A nanobody against a Flavobacterium DUF7738 domain

A phenylalanine on one strand of the target, a DUF7738 domain-containing protein from Flavobacterium, sits among side chains from the nanobody's CDRs and marks the site we are looking at.

Target: MKKFILLLLIAFSTSFYAQENTRVEFNKNSELMINASIINNETTFTKFVEIVGGQPELIKESKNGVKTYFYSKNGLVFKTNKDKLTMIGFNYNWDGDKSFPNTTFTGVVVIGTVQLDTNTTKEFMKKNDFLTFDNLFLELFAAKSKNTVIMVGYKNDKITQLGFEFQ

Starting nanobody: QVQLVESGGGLVQAGGSLRLSCTASGYTDSIKAMAWYRQAPGKERELVAAISDDGTTNYADSVKGRFTISRDNTKNTVSLQMDSLKPEDTAVYYCNARESTGLFSDGREFWGQGTQVTVSS

This is the structural model for those sequences.
């Protein structure tokens, strides 16, 4: 009975837990990892879904074949061009930008030693000593690390969205 | 579909002032923000100042307290008042307009032809 209950809890936890505890890491070697798997401009839709452990709820396609995939319940969005990953986005404090889900990202993002949440400020992000964020436009900031652009938006000094673009 | 026309550039001595103006014309109802960028010879284009349709502004650290961006509420005209000019401010200044201020914006971005600002020592 105790073993059976533990197996049920483990099975339920792993199924439900896969999407809500997605772990995203960006390191000093400019490697983006999701659940310990490297993510880059060669990642396909099928591979991305396998890594995250679930299907997007909404898919949009533009005229030129760019596809945008929304995890509308999990604050996660990604884009492909010709089935190659170009961008990944995470919503924290939704500000009306319909390019993102309006839900908060349900997983964890760590950039170097800095773990992000809905209270992340511009000053807190400066604790990453290997990234230099430059002001691109208004409250939109970006840092370049080799072939990856890390973009961060703010409103009222709280993170709105985080994005990674592969060049 | 949107044209940006800059004016007000020229030659000025260090410590002097200039006022740049930029007017957007055409299908301008979708413009959410306007900005000034500059590019000195041999350098990358850099943001100088930006203003959104709700009045939010940002400035490069190098121009804070010396430059003021403003927008005419009745027209899509943006101005840059440049005071206490330094030789380091010498550049081509470009007007910019954007249909979106978002991170993954699919909105269009428009550029003017640029106006030369030269600050003599």
């Amino acid at each position: 009975m105790k073993k059976f209950i533990l197996l049920l809890l483990i099975a339920f936890s792993t199924s439900f837990y896969a999407q809500e505890n997605t772990r995203v890491e960006f390191n000093k070697n400019s490697e983006l990892m999701i659940n310990a798997s490297i993510i880059n401009n060669e990642t396909t839709f099928t591979k991305f879904v396998e890594i995250v452990g679930g299907q997007p709820e909404l898919i949009k396609e533009s005229k030129n074949g760019v596809k945008t995939y929304f995890y509308s319940k999990n604050g996660l969005v990604f884009k492909t061009n010709k089935d190659k990953l170009t961008m990944i986005g995470f919503n924290y404090n939704w500000d009306g930008d319909k390019s993102f889900p309006n839900t908060t990202f349900t997983g964890v993002v760590v950039i170097g030693t800095v773990q992000l949440d809905t209270n992340t400020t511009k000053e807190f992000m400066k604790k990453n000593d290997f990234l230099t964020f430059d002001n691109l436009f208004l409250e939109l900031f970006a840092a370049k690390s080799k072939n990856t652009v890390i973009m961060v938006g703010y409103k009222n000094d709280k993170i709105t969205q985080l994005g990674f673009e592969f060049q | 579909q949107v044209q940006l026309v800059e004016s007000g550039g020229g030659l000025v001595q260090a410590g002097g002032s200039l006022r740049l103006s930029c007017t957007a014309s055409g299908y301008t109802d979708s413009i959410k923000a306007m900005a000034w960028y500059r590019q000195a010879p041999g350098k990358e284009r850099e943001l100088v100042a930006a203003i959104s349709d709700d009045g939010t502004t940002n400035y490069a650290d190098s121009v804070k307290g010396r430059f003021t961006i403003s927008r005419d509420n009745t027209k899509n005209t943006v101005s840059l008042q440049m005071d206490s000019l330094k030789p380091e401010d010498t550049a081509v200044y470009y007007c910019n307009a954007r249909e979106s201020t978002g991170l993954f914006s699919d909105g269009r971005e428009f550029w003017g032809q640029g106006t030369q600002v030269t600050v003599s020592s």

Numbering runs sequentially along each chain, without an antibody scheme. All structures and rankings here are computed predictions, with no measured affinity behind them.

That phenylalanine is F137. The binder's A33, A35, A50, R98 and T101 surround it, while N58 meets the neighboring target residue L138. In CDR3, L103 and F104 lie on a largely hydrophobic target surface that includes M87, F100, L140 and M151, and D106 forms a salt bridge with target K79. Each variant is made from, and compared with, the working design, the best so far.

A35->V, in CDR1, ranks about level with the start. The alanine rests against target F137, whereas the valine only grazes it, and binder A33 and A50 lose their contacts with the ring too. The extra bulk appears to loosen the fit without buying anything, and the alanine stays.

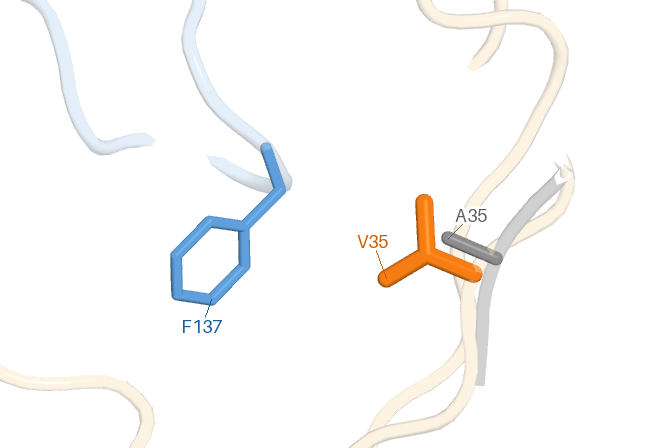
A35->V beside target F137, with the old side chain in gray, the new one in orange and the target in blue. Each close-up shows one of several predicted models, with close polar atoms joined by dashes; the description keeps to bonds found in a majority of the models.

M34->R + R98->G + D106->G ranks far lower. No reliable pose emerges, so we can only reason from the old contacts. M34 in CDR1 hardly reaches the target, but the two CDR3 glycines remove the side chains that meet F137 and K79, and may make the loop floppier. The blame cannot be divided among the three.

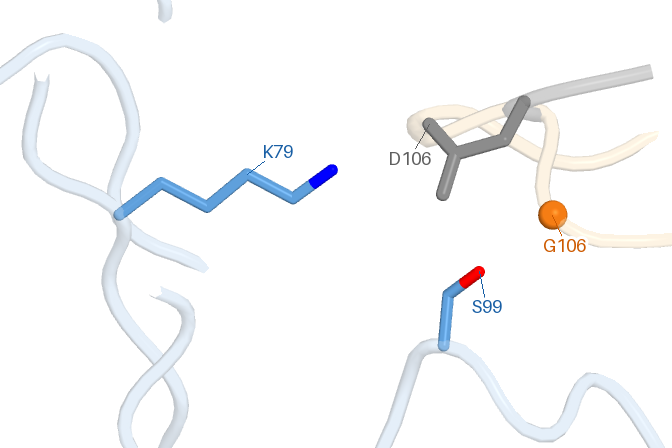
D106->G, shown with target K79 and S99.

With L103->W the design ranks lower. The leucine fits among target F100, L140, M151, V152 and Q161, and with tryptophan there the complex cannot be placed with confidence. A large, rigid indole is probably hard to accommodate in that space.

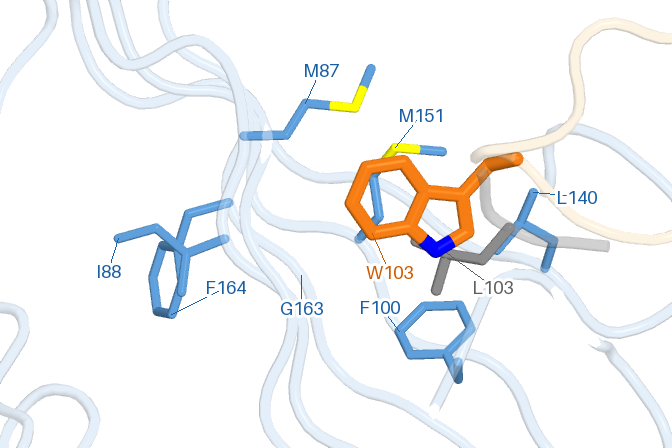
L103->W, with target residues including M87, F100, L140 and M151.

A33->I + R98->H + D106->N ranks much lower, again without a trustworthy pose. The first two mutations change the shape of the binder's surface around F137. Asparagine keeps roughly the size of aspartate but gives up the charge that pairs with target K79. Any of these could contribute.

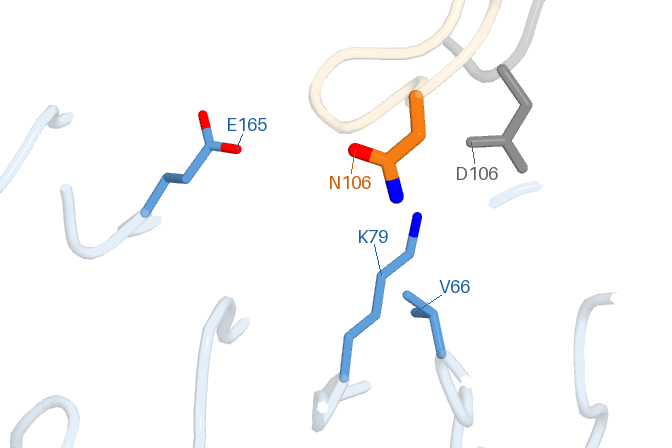
D106->N, shown with target V66, K79 and E165.

For N58->R + L103->Y the ranking is far lower, and the binding mode is unresolved. In CDR2, N58 had lain against target L138 and hydrogen-bonded to its backbone, an arrangement a long arginine may not reproduce. Tyrosine at 103 could be awkward in the same way as tryptophan, although this pair does not isolate it.

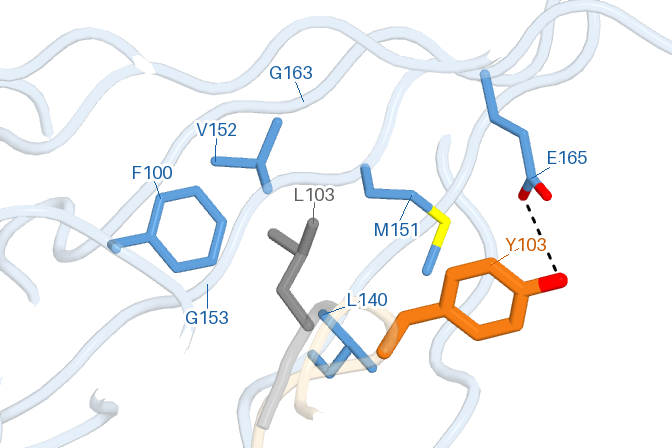
L103->Y, with target residues including F100, L140, M151 and V152.

N58->I + R98->P also ranks far below the starting design. Isoleucine cannot make a side-chain hydrogen bond to the target's L138 backbone, and proline replaces a long neighbor of F137 while constraining the base of CDR3. With no dependable model of the complex, both explanations remain conjecture.

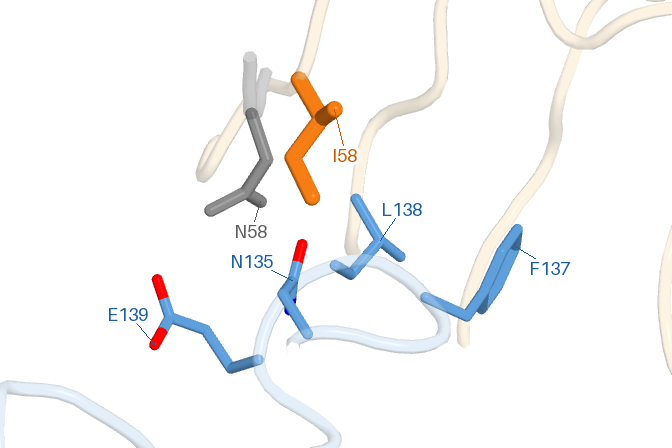
N58->I, shown with target N135, F137, L138 and E139.

T56->I ranks higher and becomes the working design. This CDR2 threonine only brushes target L138, while the isoleucine reaches E139, presumably adding some nonpolar contact at the rim. Binder F104 and D106 also pick up interactions with target S99, though Y37 loses its hydrogen bond to the target's L136 backbone. The gain may reflect this resettling as much as the new side chain.

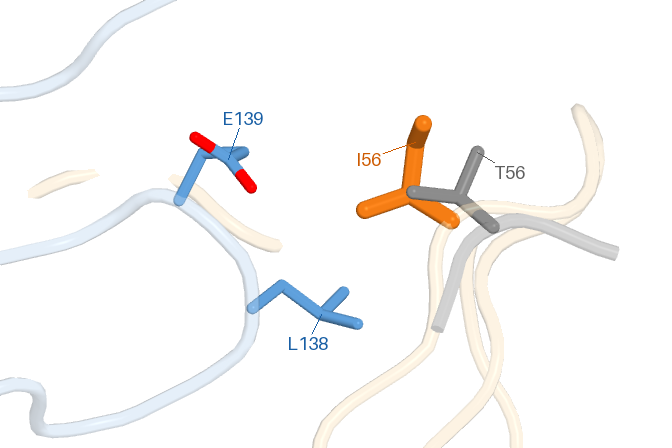
T56->I, shown with target L138 and E139.

S52->M, also in CDR2, ranks lower. Serine and methionine both lie against target L138, so the larger residue finds no new partner. The Y37 hydrogen bond returns, but the contacts of binder I56 with E139 and of L103 with L162 disappear. These trades do not clearly explain the drop, and the mutation is left behind.

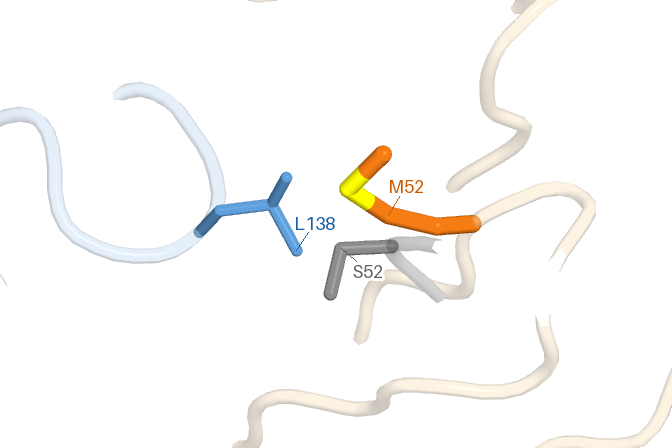
S52->M beside target L138.

S52->K + G102->E + L103->M ranks higher, and all three are carried forward. K52 keeps the contact with target L138. M103 covers much the same hydrophobic patch as leucine, perhaps helped by its flexibility, and its backbone now hydrogen-bonds to target D97. Where glycine hardly made contact, E102 lies against D97, despite their like charges. The backbone of binder F104 gains a hydrogen bond to K79, and Y37 recovers its bond to L136. Against that, I56 leaves E139, and framework E44 comes near target D134, another pairing of acids. Better backbone anchoring of CDR3 is a plausible reason for the gain, but no single mutation can claim it.

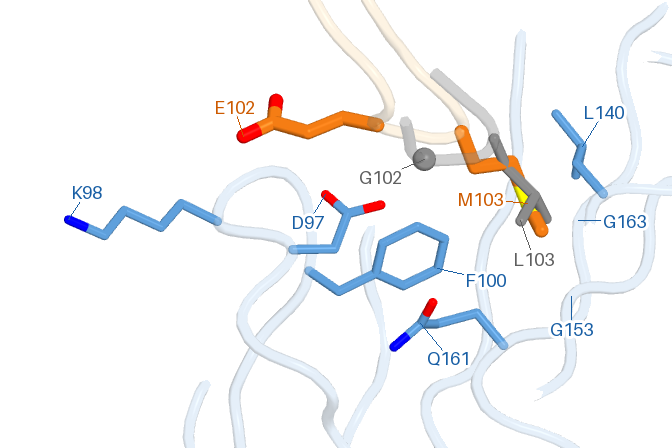
L103->M + G102->E, with target residues including D97, K98, F100 and L140.

Making K52->G gives a design that ranks lower. Glycine scarcely reaches target L138, and the design drops even though binder M103 adds a contact with L162 and E44 moves away from D134. Lysine stays. Its contact with L138 probably helps, but methionine made one too, so nonpolar bulk cannot be the whole story.

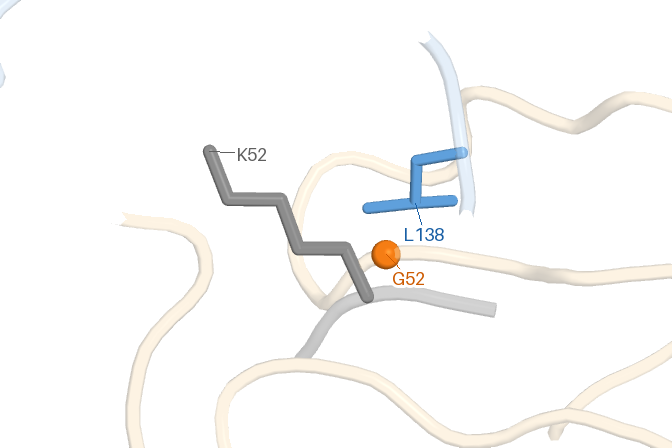
K52->G beside target L138.

T57->N + N58->S ranks higher and gives the new working design. Position 57 goes from having no consistent contact to a light touch on target L138. S58 still lies against that leucine, but the hydrogen bond to its backbone is lost. That bond is evidently dispensable in this setting. The contacts do not explain the gain, nor say which mutation supplies it.

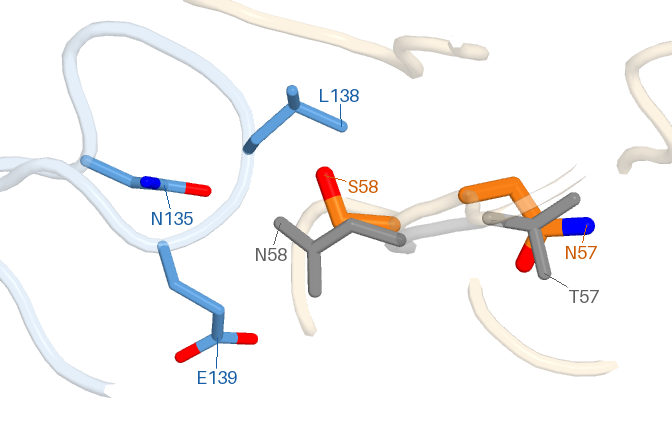
N58->S + T57->N, shown with target N135, L138 and E139.

F104->V + D106->Y ranks far lower, leaving no credible pose. In the working design, F104 spreads across target V77, M87, I88, G89, F100, M151 and G163, a surface that valine is likely too small to cover. Tyrosine at 106 removes the salt bridge to K79 at the same time, so the two costs cannot be separated.

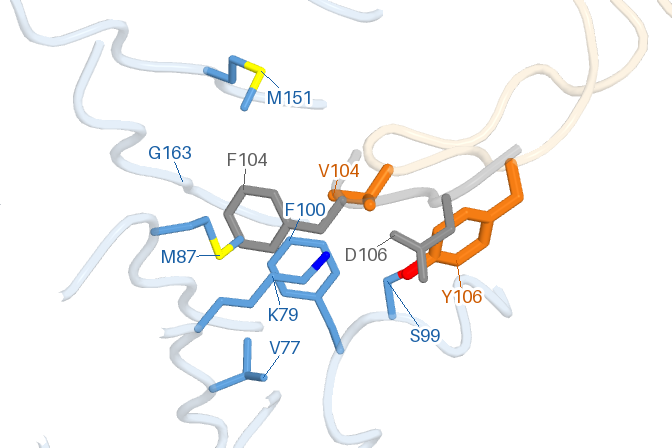
F104->V + D106->Y, with target residues including V77, K79, M87, F100 and M151.

On its own, D106->L ranks far lower too. The leucine gives up target K79 and lies against L140 instead. Binder S58 gains a hydrogen bond to the L138 backbone, but the backbone bonds from M103 to D97 and from F104 to K79 both go. The aspartate seems to hold CDR3 in register, a role that extra hydrophobic contact does not replace. This fits the large drops in the earlier variants that removed it.

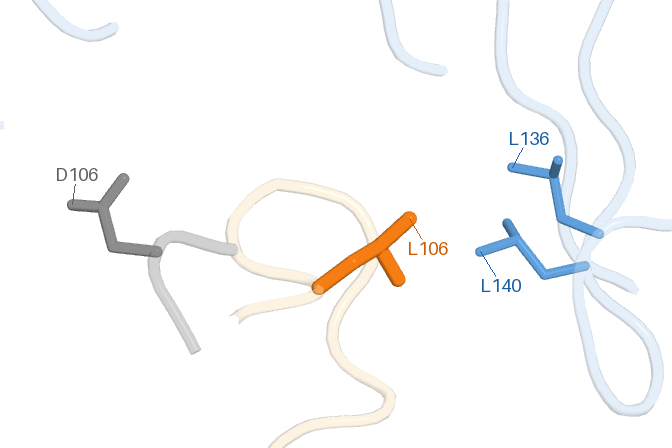
D106->L near target L136 and L140, with the old binder superposed on the new pose.

I56->E leaves the ranking essentially unchanged. By now the isoleucine only skims target L138, and glutamate does the same. The position looks peripheral in this pose and tolerates a charge. The working design keeps isoleucine.

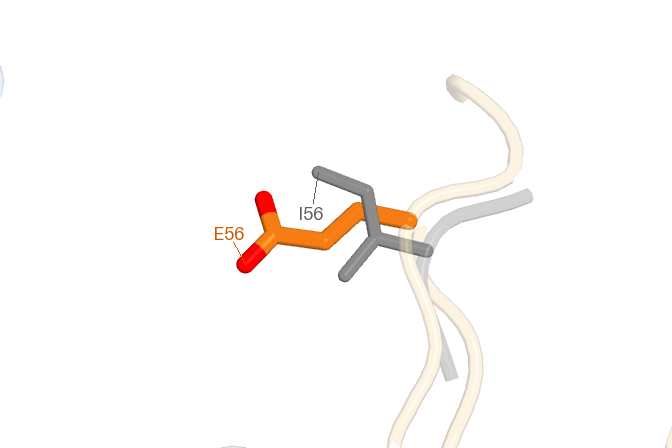
I56->E, with no target residue close enough to be drawn.

K52->S + R98->G + E102->H ranks much lower. S52 keeps little contact with target L138, and G98 leaves F137 altogether. H102 still meets D97 and removes the acid pairing, but loses the hydrogen bond that E102 makes in the working design to the backbone of target K98. The bond from binder M103 to D97 goes as well, and a new one from S58 to L138 does not compensate. Several supports vanish together, so none can be singled out.

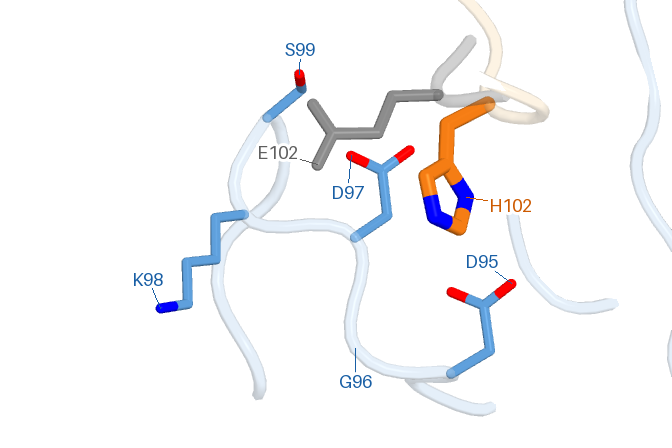
E102->H, shown with target D95, G96, D97, K98 and S99.

The best design overall carries S52->K + T56->I + T57->N + N58->S + G102->E + L103->M. It ranks far higher than the start, and its interface is predicted with confidence.

Final nanobody: QVQLVESGGGLVQAGGSLRLSCTASGYTDSIKAMAWYRQAPGKERELVAAIKDDGINSYADSVKGRFTISRDNTKNTVSLQMDSLKPEDTAVYYCNARESTEMFSDGREFWGQGTQVTVSS

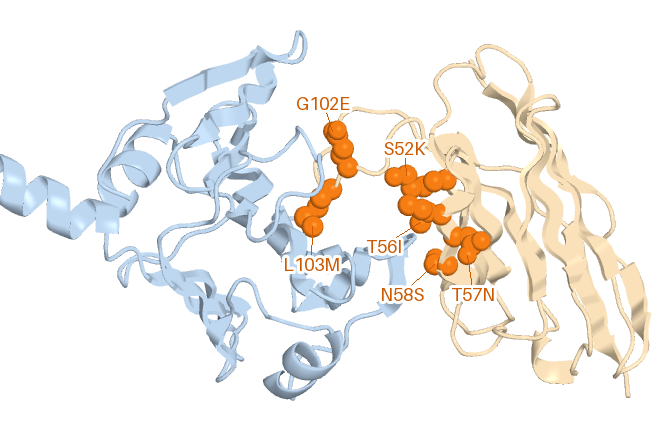
The final complex, with the target in pale blue, the binder in pale orange and the side chains that differ from the start as orange spheres.

The predictions favor a binder that encloses target F137 and L138 while laying CDR3 across the hydrophobic patch around F100 and M151. Around F137, that means keeping the small A33, A35 and A50, together with L47, R98 and T101, and with Y37 bonded to the target's L136 backbone. Every variant that replaces R98 ranks far lower, though always alongside other mutations. Beside L138, lysine at 52 is preferred to glycine, methionine does worse than serine, and the N57 and S58 pair is favored. Position 56 accepts either isoleucine or glutamate in the later pose.

In CDR3, the models favor a flexible, nonaromatic hydrophobic residue at 103, the broad ring of F104, and, most clearly, aspartate at 106 to pair with target K79. Glutamate at 102 is accommodated despite the nearby target D97. The changes to avoid are bulky aromatics at 103, loss of the charge at 106, and combinations that strip side chains from around F137 or disturb the backbone hydrogen bonds of CDR3.